The starting design is a 94-residue minibinder that lays a five-stranded sheet against its target, a BON domain-containing protein from an unclassified member of the Bdellovibrionales. All structures and binding outcomes here are computational predictions, and none has been measured by experiment.

Target sequence: MKKTYTRLEINQMVRRNLQANCIDLTQVNYSSSLRTIRLYGRLVKNTGKDLVIKEIENIMRVLQAIPGIMDITFDLDNWNISAGSITPKGSKKKDEKKKEENAHKEPNTMPDDLE

Starting binder sequence: MKDLLKILKENLVDLGGGATEISFKYENYEFQAFLQEFPDKYGETKYFIEFQVDGKNEKGEPFLLETERFLYSKEVTKEDFIDFFAEFVKRILN

Here is the predicted structure of the unmutated complex.
């Protein structure tokens, strides 16, 4: 039986899917409406390693199965994803060396949903 | 809101894999919290927290009222997580 989910319940399902695939949630952002999901930022594993295409396909399938979702948009820094195509972007990881600090400020970016 | 800590404890779900969630609705609000323990790329244990709340407008349509994300290098227990979320909820409810 199909259930109508709230916007936050959809966000929860997106987050659970990413967590189940060991995705580093500090580097990826997601937003949703009742009908759409948008992923942006970087899609990487907690270890910092890249995903293989099969893992991205599995993430996509689970998100597409969420009741009421009509469209998923990927705007990732490290992957080109379109209809029928999944290829890595050639971005280089040229990180400035930094020590992790004990700060209570928000991580990296402000991952609020867009209105 | 009476007995907030009891509500948070009763709605706490352990997802496995170092992840914990709390979700509940109160009045026109929907609250969610997420905690993830994970090893970073250097093998050091980190604790990621995300809080979210939706409100409703006069037409009953949901909208994102606030979201917060935190990253801690020190352990965040389930009790700490509950206490941090309770402070977030209290601030939203005034």
């Amino acid at each position: 039986m199909k259930k109508t989910y709230t916007r936050l319940e959809i966000n929860q399902m997106v987050r659970r899917n990413l967590q189940a695939n060991c995705i580093d949630l500090t580097q990826v952002n997601y937003s949703s409406s009742l009908r759409t999901i948008r992923l942006y930022g970087r899609l990487v594993k907690n270890t910092g390693k890249d995903l293989v295409i099969k893992e991205i396909e599995n993430i996509m399938r689970v998100l597409q199965a969420i009741p009421g979702i009509m469209d998923i948009t990927f705007d990732l820094d490290n992957w080109n994803i379109s209809a029928g195509s999944i290829t890595p972007k050639g971005s280089k990881k040229k990180d400035e060396k930094k020590k992790e600090e004990n700060a209570h400020k928000e991580p990296n970016t402000m991952p609020d949903d867009l209105e | 809101m009476k007995d907030l800590l009891k509500i948070l404890k009763e709605n706490l779900v352990d997802l496995g894999g170092g992840a914990t969630e709390i979700s509940f609705k109160y009045e026109n609000y929907e609250f969610q919290a997420f905690l993830q323990e994970f090893p970073d790329k250097y093998g050091e244990t980190k604790y990621f927290i995300e809080f979210q709340v939706d409100g409703k407008n006069e037409k009953g349509e949901p909208f994102l009222l606030e979201t917060e994300r935190f990253l801690y290098s020190k352990e965040v227990t389930k009790e700490d997580f509950i206490d941090f979320f309770a402070e977030f909820v209290k601030r939203i409810l005034n």

The sheet covers a target helix bearing R7, L8, Q12, R15, R16 and Q19. Binder D54 pairs with target R7, E50 with R15, and E21 with both R15 and R16. Binder F34 and F48 rest on target L25, F38 meets the loop residue N46, and R69 hydrogen-bonds to the backbone of target L25 and V28. Each trial mutates the incumbent, the best design so far, and is compared with it.

The first trial is E21P, which in this model appears to leave the binder much worse at binding. On strand 2, the glutamate hydrogen-bonds to target Q12 and forms two salt bridges, whereas proline only leans against Q12. The pose shifts, and binder F34 loses target Q19 and L25. Lost charge pairing probably matters, though proline also lacks the backbone NH that a regular strand uses.

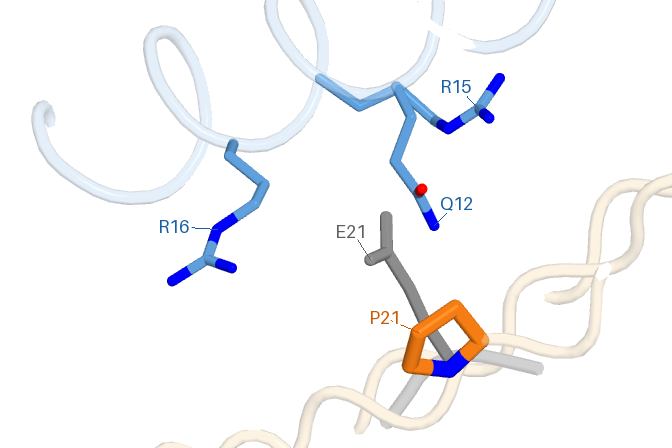
E21P beside target Q12, R15 and R16, with the old side chain in gray, the new one in orange and target residues in blue. Throughout, dashed lines are the polar contacts of just the one model drawn; a bond that most other predictions lack is treated as absent in the text.

L15K/L71K/K74R yields a binder predicted to grip less firmly than the incumbent. Binder K15, on strand 1, brings a positive charge beside target R16, and K71, on strand 5, gives up most of the leucine's contact with target T26. Loop residue R74 gains a salt bridge to target D112, but in the shifted pose binder E21 loses its bridge to R15. Repulsion and poorer packing are both plausible causes.

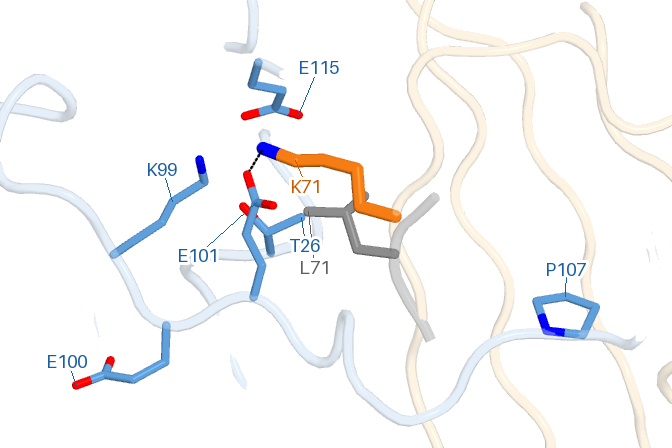
L71K with target T26, K99, E100, E101, P107 and E115.

For Q52E, the predicted outcome is a gain of affinity. This strand 4 residue still lies against target L8, and as the pose adjusts it adds a hydrogen bond to N11 and a salt bridge to R15. Glutamate is nearly the same shape as glutamine, so the likely benefit is a negative charge placed by the arginine at no cost in packing. Q52E is carried forward.

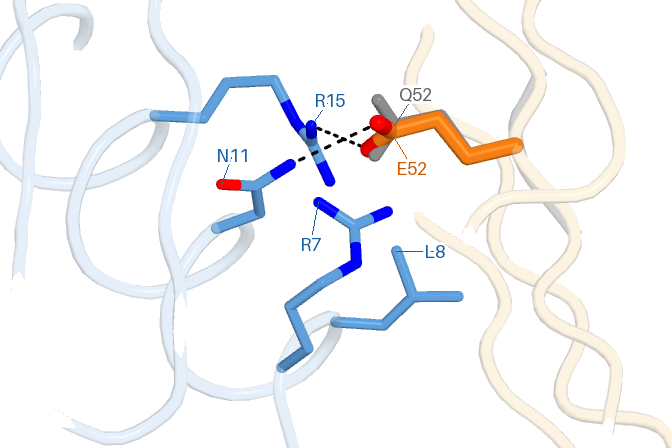
Q52E among target R7, L8, N11 and R15.

The computed effect of F38D/P39A/E50L on binding is detrimental. On strand 3, D38 keeps contact with target N46 and adds a hydrogen bond, while position 39 remains marginal. On strand 4, L50 can make neither the glutamate's salt bridge to target R15 nor its hydrogen bond to target Y30. Binder R69 also loses the backbone of target V28. A hydrocarbon seems ill suited to this polar site, although the mutations are not tested apart.

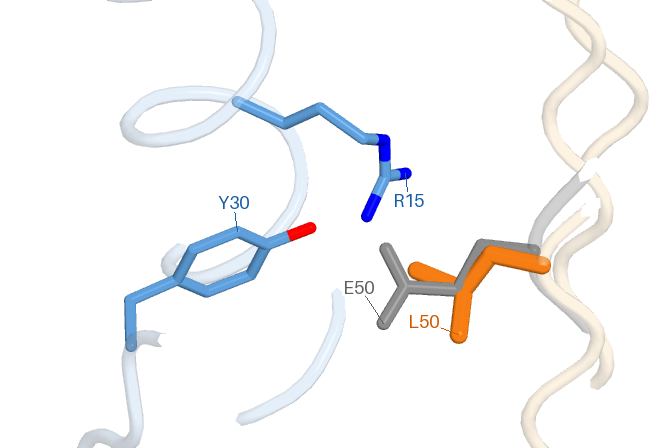
E50L beside target R15 and Y30.

In the model, L15V/F38L/K41T appears to weaken binding. The shorter V15 scarcely reaches target R16, and L38 only grazes target T26 and N46, where phenylalanine sits against N46. In the binder's loop, T41 gains a hydrogen bond to the N46 backbone. Two thinned contacts may outweigh one new bond.

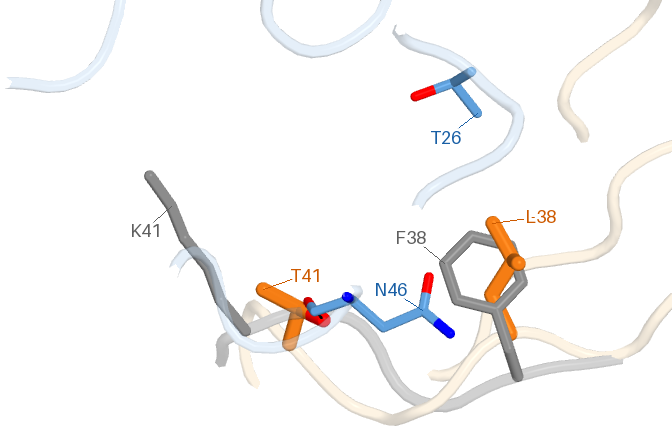
K41T and F38L near target T26 and N46, with the old binder laid onto the new pose.

F38N gives a binder expected to hold the target less firmly than the incumbent. Asparagine finds a hydrogen bond to target D24 but abandons N46. Since this mutation stands alone, it suggests that the broad aromatic ring is worth more here than a small polar group with one bond.

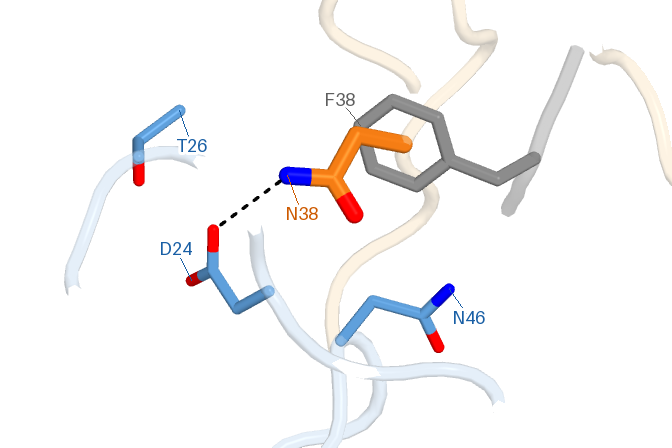
F38N with target D24, T26 and N46.

The prediction for E50Q is a loss of affinity. Glutamine preserves the hydrogen bond to target Y30 and roughly the same shape, but cannot form the salt bridge to R15. This points to the charge itself as the useful feature, consistent with the earlier leucine variant.

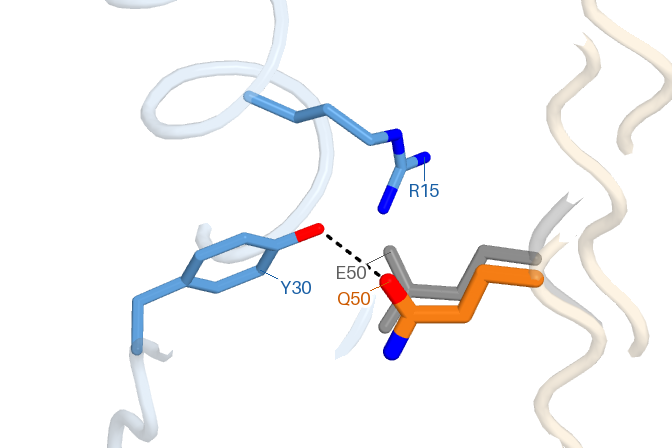
E50Q beside target R15 and Y30.

The modeled effect of Q36N/P39K/D54E is favorable. On strand 3, N36 hydrogen-bonds to target Q19, which the longer glutamine hardly meets, and the binder's backbone bond to Q19 passes from G16 to G17. Binder K39 stays peripheral, while E54 on strand 4 retains the aspartate's contacts with target R7 and L8. Better pairing with Q19 is the most visible explanation, though it is not isolated. All three mutations enter the incumbent.

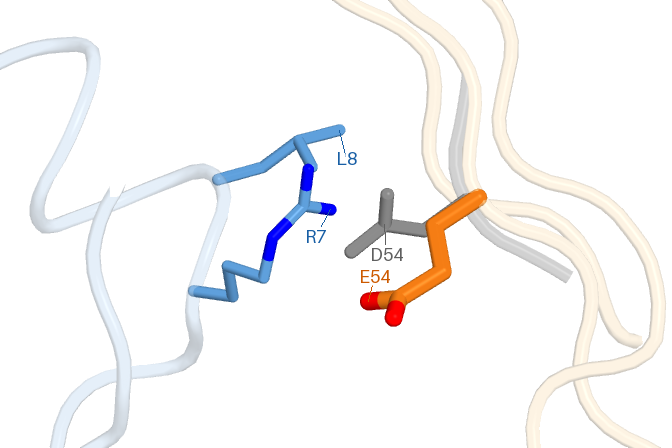
D54E beside target R7 and L8, with the old binder laid onto the new pose.

E30Y/D40T/L71I appears, in the model, to make binding worse. On strand 3, binder Y30 still touches target L8 but loses the glutamate's hydrogen bond to T6. Binder T40 remains marginal, and I71 keeps the contact with target T26. The pose shifts, breaking binder E54's bridge to R7 and the bonds from binder Q32 and K41 to the target backbone. These losses may outweigh both the relief of a like-charge contact with target E9 and the new packing around binder F38.

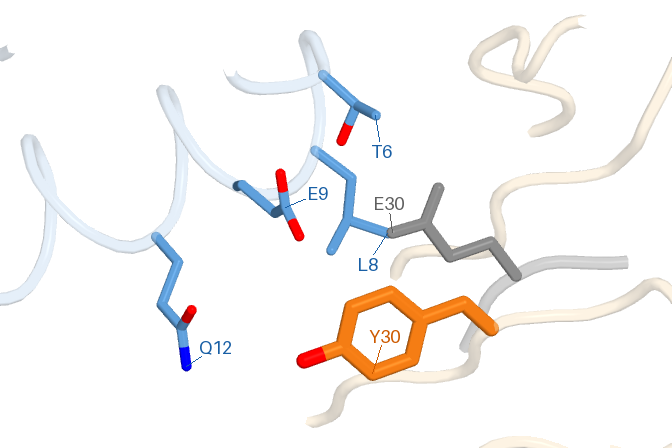
E30Y with target T6, L8, E9 and Q12.

K39Y/D40E/E52R produces a binder predicted to grip far less firmly than the incumbent. The model cannot place it reliably, so its new contacts are unknown. Binder positions 39 and 40 only skim target N46 in the incumbent, whereas E52 engages L8, N11 and R15. Reversing that charge between target R7 and R15 is the likeliest cause.

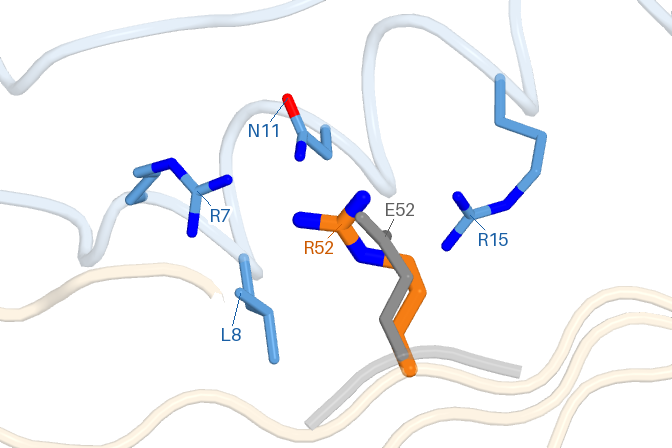
E52R near target R7, L8, N11 and R15, with the variant laid onto the earlier design's pose.

For E21D/S23I/F70Y, the predicted outcome is a large loss of affinity. Binder D21 keeps the hydrogen bond to target Q12 but loses the packing there and the salt bridge to R16. Its strand 2 neighbor I23 hardly touches Q12, and Y70 on strand 5 picks up target M110. Aspartate is one methylene shorter than glutamate, so reach may matter as much as charge, although the other mutations could contribute.

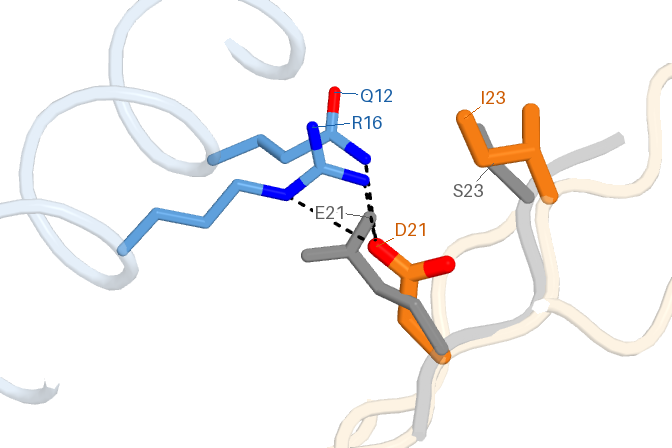
E21D and S23I beside target Q12 and R16.

The computed effect of L15I/E54D/L64Q is favorable. Binder I15 lies against target R16 as leucine does, and the restored D54 keeps the contacts with R7 and L8. On strand 5, Q64 settles against target R7, where leucine has no steady contact, and binder S23 gains a hydrogen bond to Q12. These additions may explain the gain, but no single mutation can be credited. All three are kept.

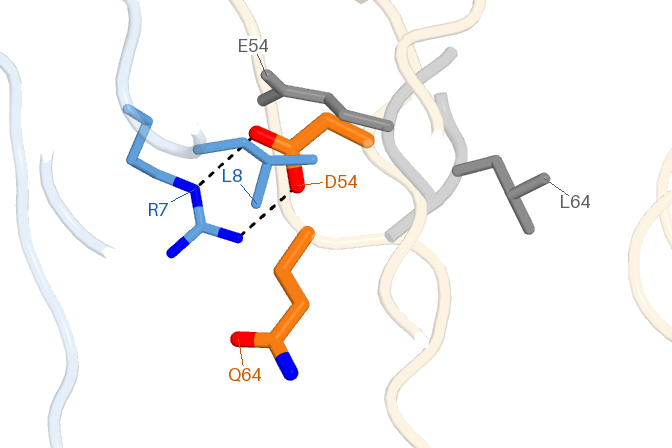
E54D and L64Q beside target R7 and L8.

In this model, K25F/E30A/F34L appears to leave binding much weaker. Binder F25, on strand 2, only brushes target T6 and E9, while A30 loses the bond to T6 and most of the contact with L8. On strand 3, L34 touches only target R15, whereas phenylalanine spans R15, Q19 and L25. The pose shifts and binder S23 releases Q12. Shrinking two well-engaged side chains probably costs too much contact.

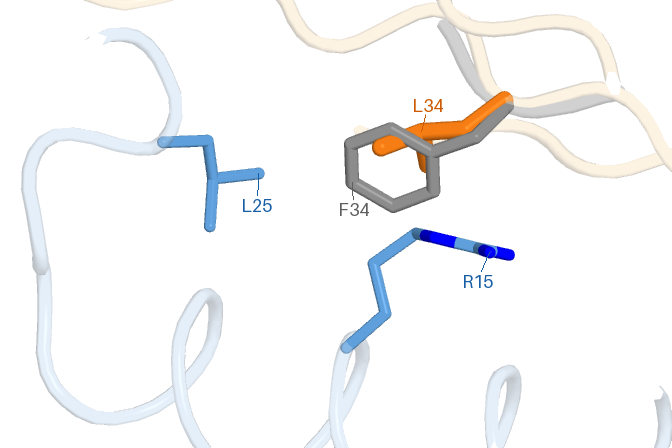
F34L with target R15 and L25, with the old binder laid onto the new pose.

K25E yields a binder predicted to grip about as firmly as the incumbent, which stays in place. Although the lysine pairs with target E9 in the starting design, it now merely grazes T6, and glutamate has no steady partner. Charge reversal seems to matter little at so loosely engaged a position.

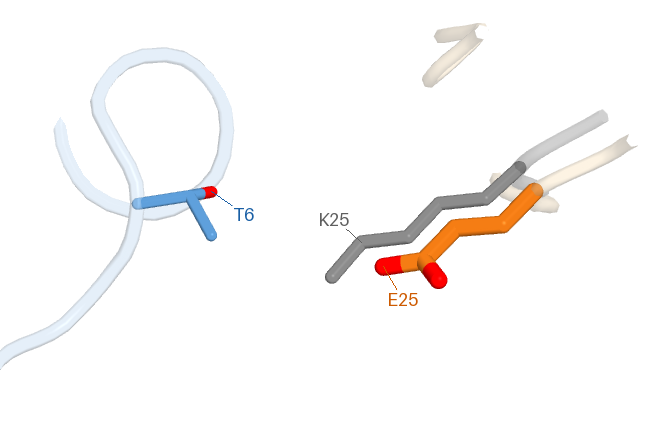
K25E near target T6.

For G16K, the prediction is essentially no change in affinity, and the mutation is not kept. Glycine and lysine alike make only glancing contact with target Q19 from strand 1. The pose shifts and binder F70 meets target M110, without evident benefit. The added side chain presumably finds little to bind or to clash with.

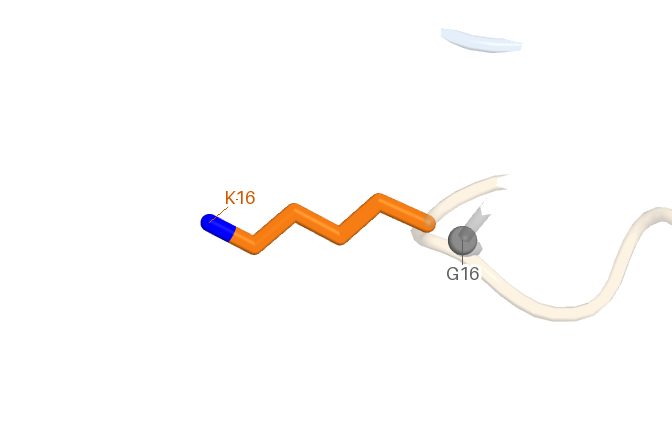
G16K, with the old binder laid onto the new pose and no target residue close enough to be drawn.

The modeled effect of Q32Y/K41L/F48L is strongly detrimental. On strand 3, Y32 keeps a hydrogen bond to target R15 and lies against Q12 and R15, but loses the glutamine's packing on L8 and its bond to the L8 backbone. On strand 4, L48 holds target L25 but loses T26, while L41 preserves the lysine's contacts. Binder E52 gains a bridge to R7 as S23 loses Q12. The changes at binder positions 32 and 48 are the likelier causes.

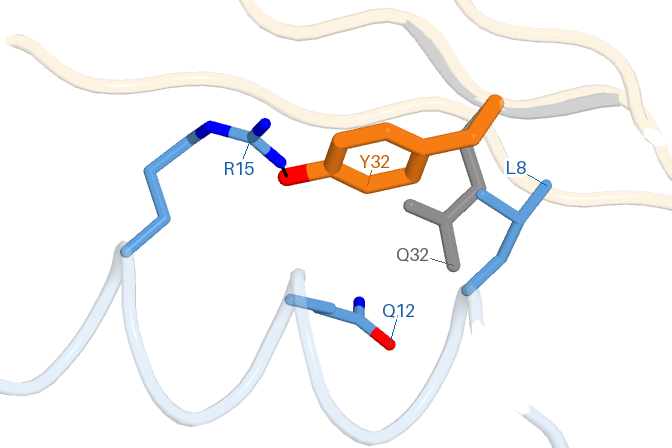
Q32Y with target L8, Q12 and R15, with the old binder laid onto the new pose.

F34D/E52M/V53I appears in the model to weaken binding. Binder D34 forms a salt bridge to target R15 but no longer covers Q19 and L25, and M52 keeps only the contact with L8. Binder I53 remains marginal. Elsewhere, E21 gains a bridge to R15, while S23 and N36 lose their hydrogen bonds. New acidic partners for R15 do not seem to replace the lost ring and polar network.

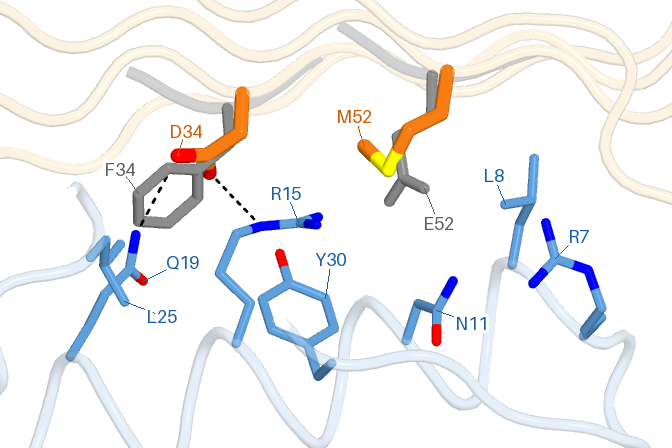
E52M and F34D among target R7, L8, N11, R15, Q19, L25 and Y30.

E21M/E30P/D40N gives a binder expected to grip less firmly than the incumbent. Binder M21 rests on target Q12 but has no hydrogen bond to it and no bridge to R16. Binder P30 keeps target L8 and loses T6, while N40 stays peripheral, and binder Q64 slips off R7. As with earlier replacements of these two glutamates, lost polar contacts are a plausible cause.

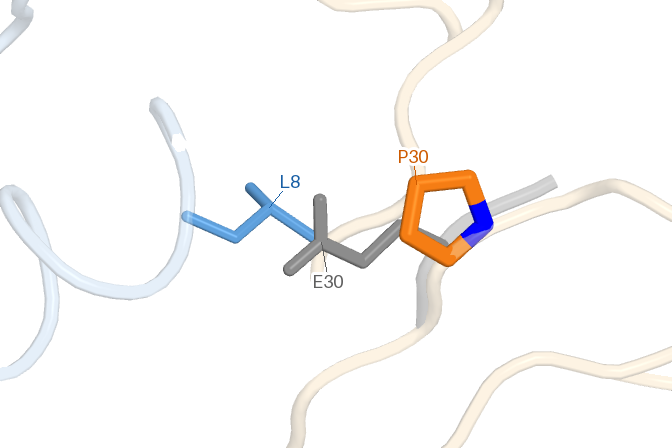
E30P beside target L8, with the old binder laid onto the new pose.

For F34Y/F38S/E52N, the predicted outcome is a large loss of affinity. Binder Y34 keeps target R15 and L25 but loses Q19, S38 scarcely reaches N46, and N52 touches L8 without bonding to N11 or R15. In the shifted pose, binder N36 also loses its bond to Q19, though E21 gains a bridge to R15. Three contact sites weaken together, so their shares cannot be separated.

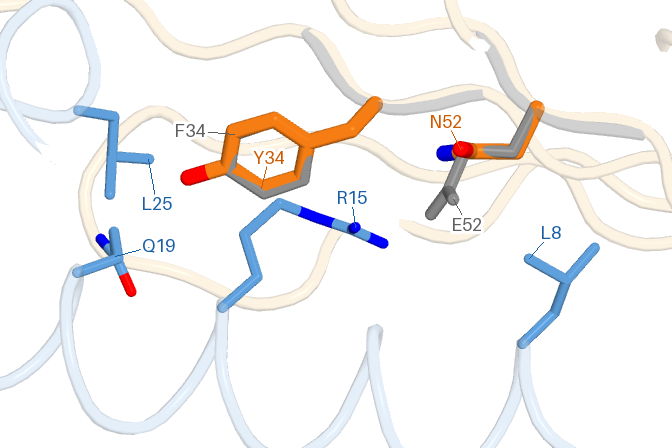
F34Y and E52N with target L8, R15, Q19 and L25, with the old binder laid onto the new pose.

The best design overall carries L15I/Q36N/P39K/Q52E/L64Q, with position 54 back at its original aspartate. It is predicted to bind far better than the starting design, and its interface is modeled with confidence.

Final binder sequence: MKDLLKILKENLVDIGGGATEISFKYENYEFQAFLNEFKDKYGETKYFIEFEVDGKNEKGEPFQLETERFLYSKEVTKEDFIDFFAEFVKRILN

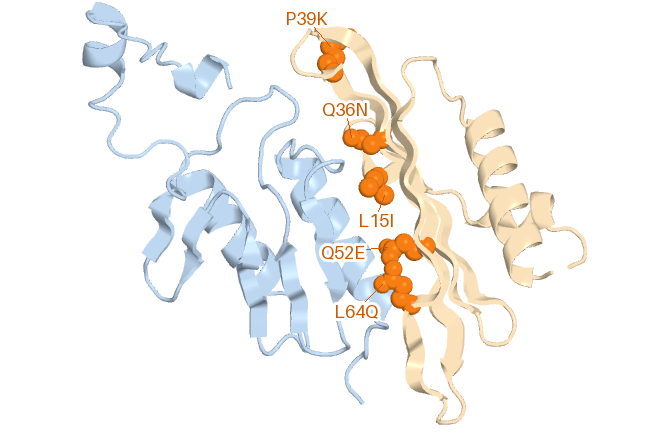
The whole final complex, with the target in pale blue, the binder in pale orange and side chains that differ from the start as orange spheres.

Against this target, the predictions favor acids placed to meet the helix's arginines. The clearest evidence is for binder E50 and E52 at target R15, where glutamate is predicted to bind better than glutamine at each position. Binder E21 supplies the reach and charge for R16, and either aspartate or glutamate at position 54 pairs with R7.

Around these charges, the models favor phenylalanines at binder positions 34, 38 and 48, covering target Q19, L25, T26 and N46, and leucine or isoleucine at position 15 against R16. Polar binder residues complete the fit: E30 with target T6, Q32 with the L8 backbone, S23 with Q12, N36 with Q19 and Q64 against R7. Apart from F38, support for these choices comes from combined mutations, and R69, which holds the target backbone, is never varied. Binder positions 16 and 25 each tolerate the one substitution tried alone. The predictions argue against positive charges beside the arginines, neutralizing or shortening the key glutamates, and trading broad aromatic contacts for isolated polar bonds.